The target is the twin-arginine translocation pathway signal protein from Paracoccaceae, or possibly one domain of it: MIAAPLALLAATGIAAAQDTGDSMDAMSMATASGMFEGRSNHVSSGGVNIVVDNDRAFVVLGEDFMLDGGPDPRVAFGNDGTYADGTILGALVSLSGKQVYAVPPTMNVEDYSDVVIWCEVAQVPLAVAMLSQ

The starting binder is a nanobody, numbered sequentially along its chain: QVQLVESGGGLVQAGGSLRLSCAASGYTLDDYTVGWFRQAPGKEREGVAAMIPDGGRTLYADSVKGRFTISRDKGKNTVYLQMDSLKPEDTATYYCAAKDGDDWGEPYTQWGQGTQVTVSS

Here is the predicted structure of the unmutated complex.
């Protein structure tokens, strides 16, 4: 029996996307992604994805996200490793693990090259993930 | 005051191993977060590994996961960085640093003098 190459292509692509479960797998739906690196003498690791769902954008910190701490951490955007003023999405709720932050509809995620974990009180970045598509 | 002294750096061929030590004097490191940092010439200092005191939780930069292991010997008041499968890009001056507890707000305020690690190809 001849398996159609088109079915294989569609099955492999669709299977990968659909086998992520709940149709909201951040990796399979990401329009951009990056990996955190520590800044300002901090240790950080793990991934971030920008996910668009029903014309709404989200910043999704991966299950592998980790940060060694820092005062008053905020999730924000930046350009070329530099925090972009007015882009704070919210306070970081955990130093590790999956977290989701909604992007306001007035903000265009394509204007930014980075996700930044920003220390609001010290005005320095704690971690930066350069985004790529 | 805490004084930190690194040791164990040196020249090693790619694929080799080194163990760095960070010995504290002046008081115990038991309640401190200890981090290892490295700086290569012309680059910014980057965080490599950290150990949080409660429960001994450890963090690693993605570039060293699976190759480097941070550990603590409370009896010797020393923190180690075991570096295996070394690569030329691991060449840097390595620093240990400490900050009080697991408080989110505290910076690393105690730093060692650094120890050179050179990995030849």
């Amino acid at each position: 029996m001849i398996a159609a190459p088109l079915a294989l292509l569609a099955a492999t692509g669709i299977a990968a996307a659909q086998d992520t479960g709940d149709s909201m797998d951040a990796m399979s739906m990401a329009t951009a992604s990056g990996m955190f690196e520590g800044r300002s003498n901090h240790v950080s690791s793990g991934g971030v994805n920008i996910v668009v769902d029903n014309d709404r954008a989200f910043v999704v910190l991966g299950e592998d996200f980790m940060l060694d701490g820092g005062p008053d951490p905020r999730v924000a955007f930046g350009n070329d490793g530099t925090y972009a003023d007015g882009t704070i999405l919210g306070a970081l709720v955990s130093l590790s693990g999956k977290q989701v932050y909604a992007v306001p509809p007035t903000m265009n995620v394509e204007d930014y090259s980075d996700v930044v974990i920003w220390c609001e009180v010290a005005q320095v970045p704690l971690a930066v993930a350069m985004l790529s598509q | 005051q805490v004084q930190l002294v690194e040791s164990g750096g040196g020249l090693v061929q790619a694929g080799g191993s080194l163990r760095l030590s960070c010995a504290a004097s002046g008081y115990t490191l038991d309640d401190y977060t200890v981090g290892w940092f490295r700086q290569a010439p012309g680059k910014e200092r980057e965080g490599v590994a950290a150990m949080i005191p409660d429960g001994g939780r450890t963090l690693y930069a993605d570039s060293v996961k699976g190759r480097f292991t941070i550990s603590r010997d409370k009896g010797k008041n020393t923190v180690y960085l075991q570096m295996d499968s070394l690569k030329p890009e691991d060449t840097a001056t390595y620093y240990c640093a400490a900050k009080d507890g697991d408080d989110w707000g505290e910076p690393y305020t105690q730093w060692g003098q650094g120890t050179q690690v050179t990995v030849s190809s």

Nothing here is measured experimentally; all structures and effects on binding are computational predictions.

Is I52T+T58A, in the binder's CDR2, predicted to harm or help the complex? Harm it. Binder I52 grazes target D68, and the smaller, polar threonine loses that touch, while position 58 still only brushes target M66. Framework F37 also loses its packing against target V43. These small losses may add up, and the starting design remains the parent.

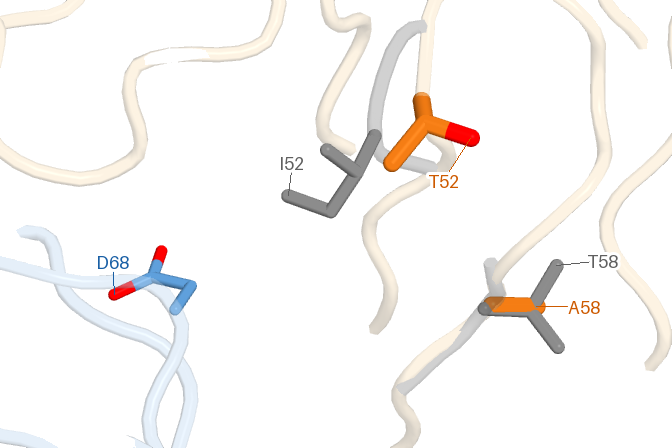
I52T+T58A near target D68, with old side chains gray, new ones orange and target residues blue. The close-ups each come from a single predicted structure, whose polar contacts are dashed; the text counts only contacts that most of the models share.

Does I52V+G105Y+Y108I push the modelled affinity up or down? Far down, with no reliable placement on the target. In the parent, CDR3 residue Y108 rests against target N41 and hydrogen-bonds to target D68, a bond isoleucine's side chain cannot make. That is a plausible cause, though shortening binder I52 or adding a ring at G105 could also matter.

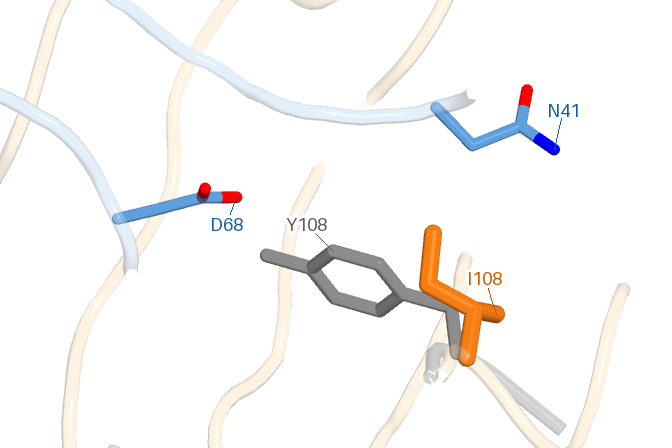
Y108I laid onto the parent's pose, with target N41 and D68.

After I52V+W104L+Y108R, is the binder expected to bind more or less avidly? Much less, and its position becomes uncertain. The parent's W104, in CDR3, lies against target P73, S94 and L95 and forms a backbone hydrogen bond with target G70. Arginine at 108 might seem a good partner for target D68, but this combination removes two contacting aromatic rings at once.

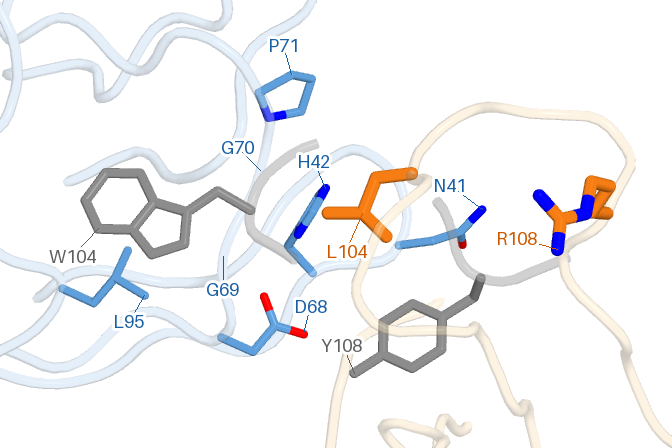
W104L+Y108R laid onto the parent's pose, with target N41, H42, D68, G70 and L95.

Is predicted binding better after R57Q+G105F+Y108V, or not? It is far worse, with no dependable bound structure. Binder R57 has no stable target contact in the parent, and G105 only skims target G70 and P71. Valine lacks the reach and hydroxyl of Y108, and phenylalanine may crowd the CDR3 loop, but their effects cannot be separated.

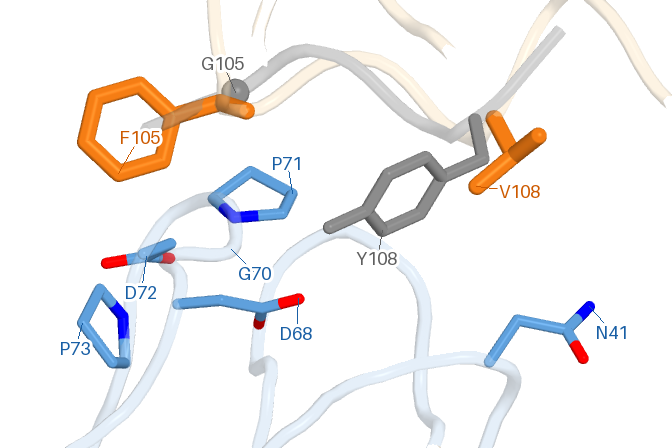
G105F+Y108V laid onto the parent's pose, with target N41, D68, G70 and P71.

Were the binder to carry R57L+L59F, how would it fare against the parent? Likely far worse, as no convincing complex is predicted. Binder L59, in CDR2, nestles against target M66, L67 and D68. Phenylalanine is also hydrophobic, but its rigid ring may not fit there, and the loss of charge at 57 could contribute.

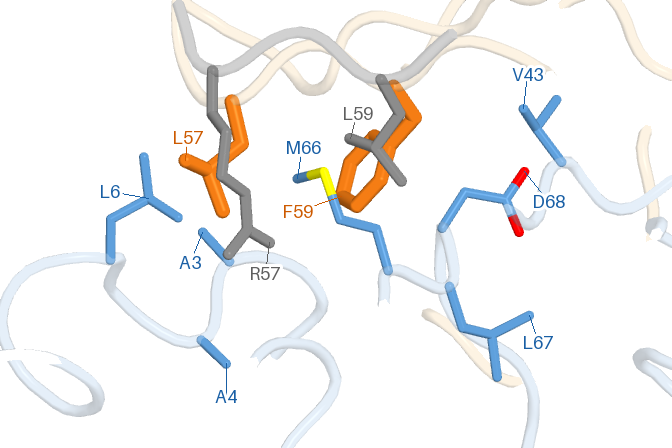
R57L+L59F with target V43, M66, L67 and D68.

Does L59Y+W104F harm or help the modelled complex? It harms it badly, leaving the binder without a clear placement. A ring again replaces the leucine beside target M66 to D68, while a smaller ring replaces the tryptophan beside target P73 and L95. The result fits a dislike of aromatics at binder position 59, without isolating it.

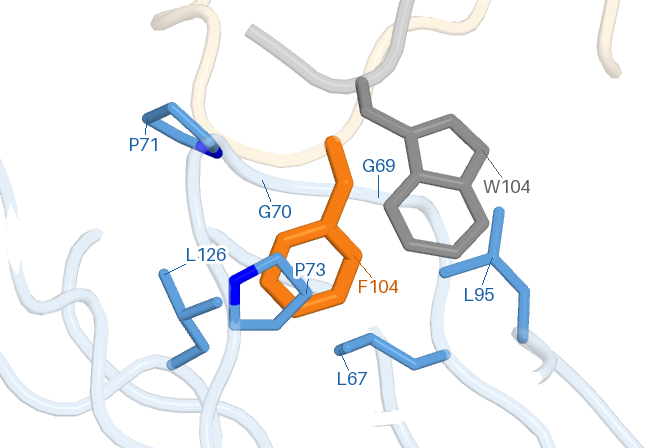
W104F laid onto the parent's pose, with target G70, P71, P73 and L95.

Would you say W104G+E106G moves the predicted affinity up or down? Up, and this variant becomes the parent. Binder G104 only brushes target G69, G70 and P71, giving up the tryptophan's packing and backbone bond, and position 106 has no steady contact before or after. The contacts do not explain the gain. Two glycines may let CDR3 settle more comfortably, or shedding a negative charge may suit this acidic target.

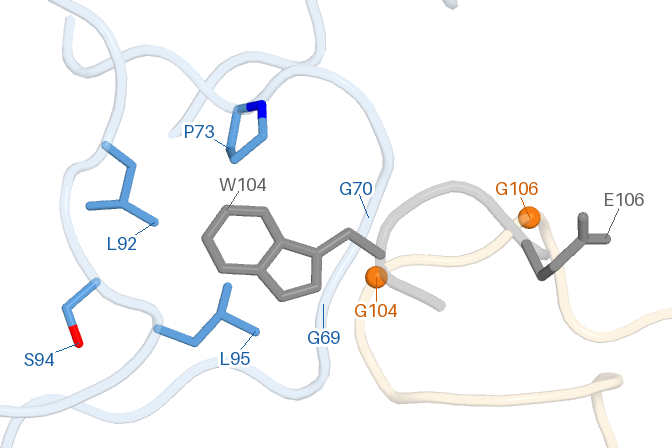
W104G+E106G with target G69, G70, P73, S94 and L95.

With D54S+D102S+P107F, is the computed grip on the target tighter or looser? Tighter, so all three substitutions are carried forward. Binder P107 has no lasting contact, whereas F107 reaches target H42, P71 and A122, and neighboring Y108 now packs against target D68. Covering this largely nonpolar patch with a ring is the most visible explanation. Positions 54 and 102 stay off the target, but losing their negative charges may also help.

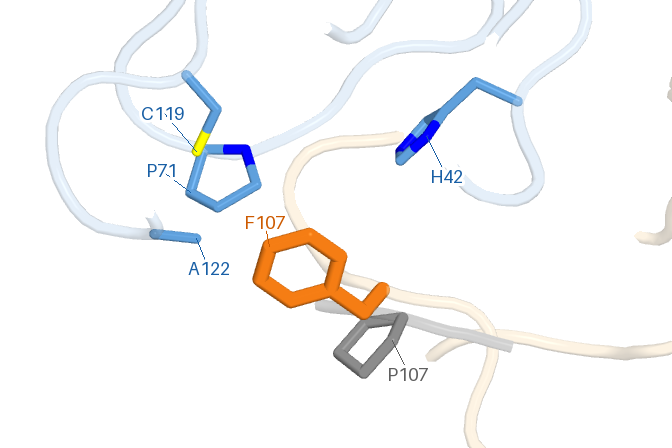
P107F with target H42, P71, C119 and A122.

Does predicted binding improve after G104S+G106N, or not? It worsens sharply, and no trustworthy complex emerges. In the current parent, binder G104 makes the backbone hydrogen bond to target G70, and G106 lightly touches target H42, G70 and P71. Glycine permits backbone angles that other residues find costly, so the loop may depend on that freedom at one or both positions.

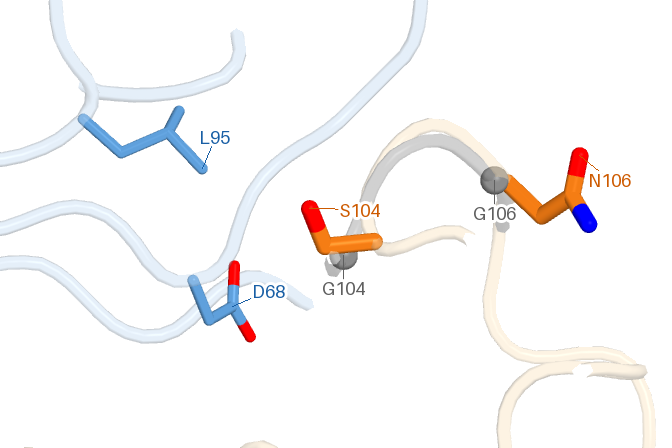
G104S+G106N with target D68 and L95.

How would a binder carrying L59F+G104A+Y108T be expected to compare with the parent? Much worse, with its placement unresolved. Three contacting binder residues change together: L59 against target V43 and M66 to D68, G104 bonded to target G70, and Y108 against target N41 and D68. Any of these disturbances could be responsible.

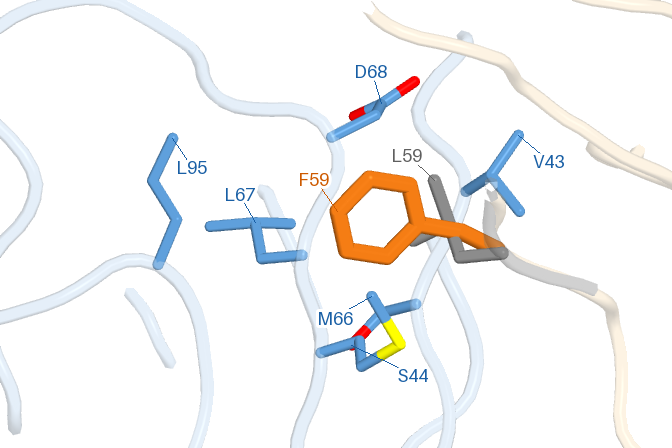
L59F laid onto the parent's pose, with target V43, M66, L67 and D68.

Is F107M+Y108R harmful or helpful to the predicted complex? Very harmful, and the binding arrangement is left in doubt. The parent's adjacent CDR3 rings cover target H42, P71 and A122 on one hand and N41 and D68 on the other. Methionine keeps hydrophobicity and arginine can donate hydrogen bonds, so the shape of the rings may be what is missed.

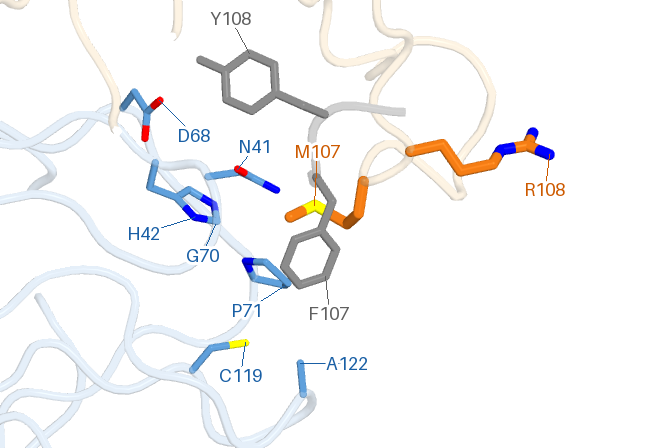
F107M+Y108R laid onto the parent's pose, with target N41, H42, D68, P71 and A122.

Which way does K99I+G104W send the modelled affinity? Steeply down. The restored W104 keeps the backbone bond to target G70 and packs against target P73, V93, S94 and L95. However, isoleucine loses the hydrogen bond from CDR3 residue K99 to the backbone of target D68. In the framework, F37 loses contact with target V43, and Y60 and D62 lose contacts with target S45. More packing in one place apparently fails to offset losses elsewhere.

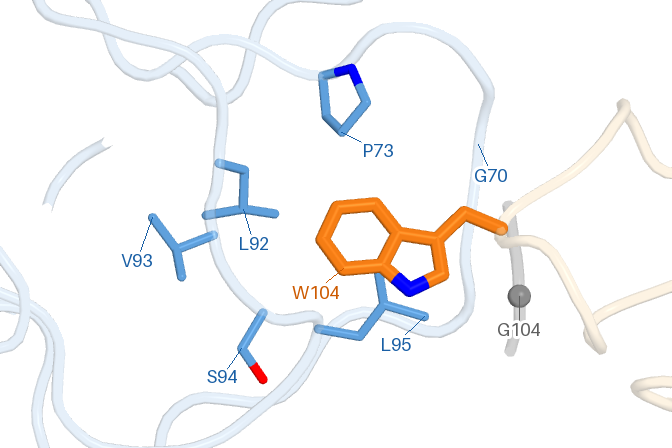
G104W, with the old binder laid onto the new pose, beside target G70, P73, V93, S94 and L95.

After G105L+F107V+Y108F, should the binder hold the target more or less avidly? Far less, by prediction, and with no credible placement. Valine offers less surface than binder F107 to target H42, P71 and A122. Phenylalanine at 108 keeps the ring but lacks the hydroxyl to bond with target D68. Leucine also adds bulk at 105, so the hydroxyl alone cannot be blamed.

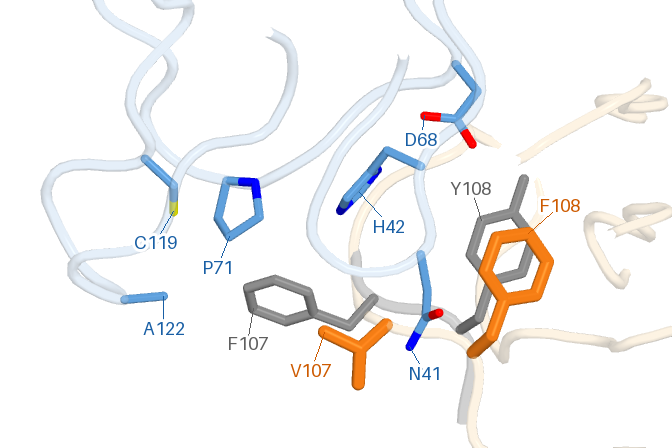
F107V+Y108F with target N41, H42, D68, P71 and A122.

Is computed binding better after L59I+K99Q+G105N, or not? Better, and this becomes the parent. Binder I59 keeps the leucine's contacts with target V43, M66, L67 and D68 and adds S44. Q99 preserves the hydrogen bond to the backbone of target D68, so that bond needs no positive charge, and N105 only grazes target P71. The gain comes although framework Y60 and D62 lose their hold on target S45 and G46. Isoleucine's fit may contribute, but no substitution is tested alone.

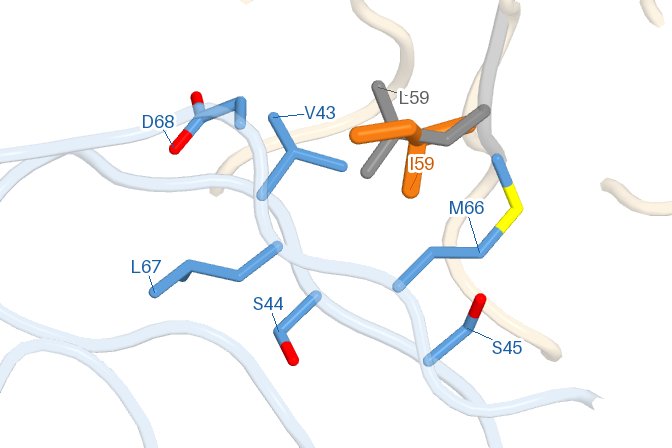
L59I with target V43, S44, M66, L67 and D68.

If the binder carried I59G+Y108K, how would it stand against the parent? Likely far behind, since the prediction finds no convincing way to seat it. Glycine removes the side chain lying against target V43, S44 and M66 to D68. Lysine could in principle pair with target D68, but it lacks the flat ring that binder Y108 sets against target N41 and H42.

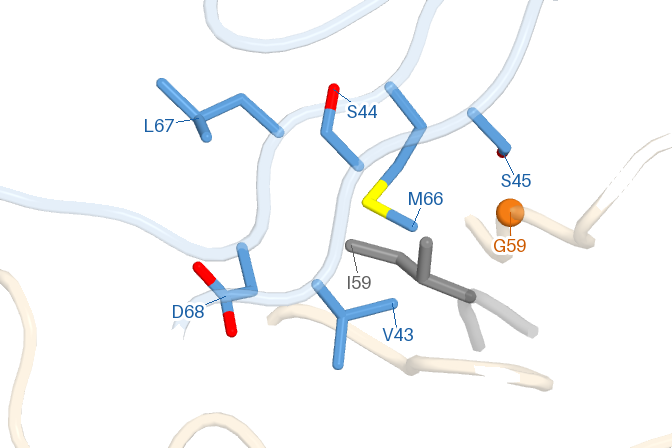
I59G with target V43, S44, M66, L67 and D68.

Does G104S+F107P harm or help the complex in the prediction? It harms it, and the parent is kept. Binder S104 loses the backbone bond to target G70 and merely brushes D68, while proline gives up the packing of F107 against target P71, C119 and A122. Binder Q99 also loses its bond to target D68. Framework Y60 regains its backbone bond to target S45, apparently too little to compensate.

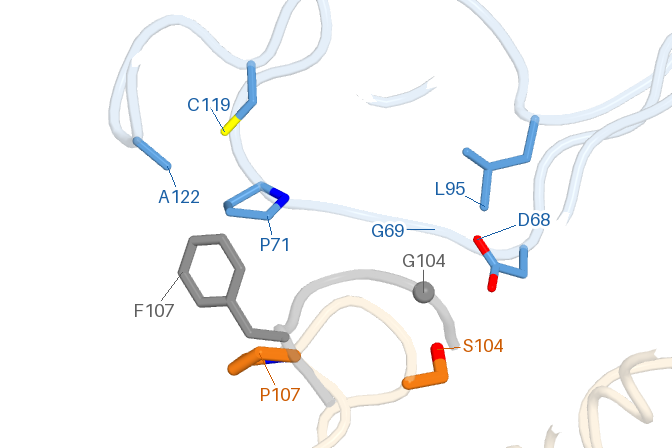
G104S+F107P with target D68, P71, C119 and A122.

The best design overall carries D54S+L59I+K99Q+D102S+W104G+G105N+E106G+P107F. It is predicted to bind far better than the start, with a confidently modelled interface: QVQLVESGGGLVQAGGSLRLSCAASGYTLDDYTVGWFRQAPGKEREGVAAMIPSGGRTIYADSVKGRFTISRDKGKNTVYLQMDSLKPEDTATYYCAAQDGSDGNGFYTQWGQGTQVTVSS

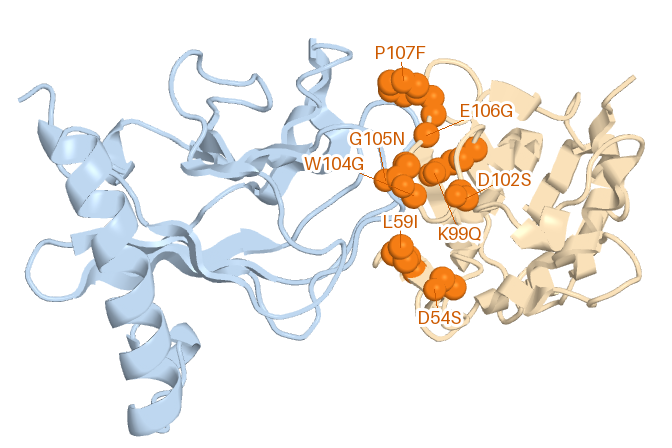
The final complex, with the target pale blue, the binder pale orange and side chains that differ from the start as orange spheres.

The predictions favor a binder that holds two target loops, N41 to S44 and M66 to P71, with D68 at the center. Binder position 108 favors tyrosine, which packs against target N41, H42 and D68 and hydrogen-bonds to D68. Position 107 favors phenylalanine over target P71, C119 and A122. Position 59 suits a branched aliphatic side chain, and 99 a donor such as glutamine or lysine for the backbone of target D68. At 104, glycine supplies the backbone bond to target G70 without tryptophan's bulk.

Around this core, binder F37, R45 and W111 meet target N41, A50 and I52 touch D68, and R57 lies against M66 and S96. The framework bonds from Y60 and D62 appear dispensable, as do the acidic side chains at 54, 102 and 106.

The predictions discourage replacing Y108 or F107, putting a ring or glycine at 59, losing the donor at 99, adding a large hydrophobic residue at 105, and giving G104 a side chain again. Because every trial combines substitutions, each of these preferences is an inference from the overall pattern.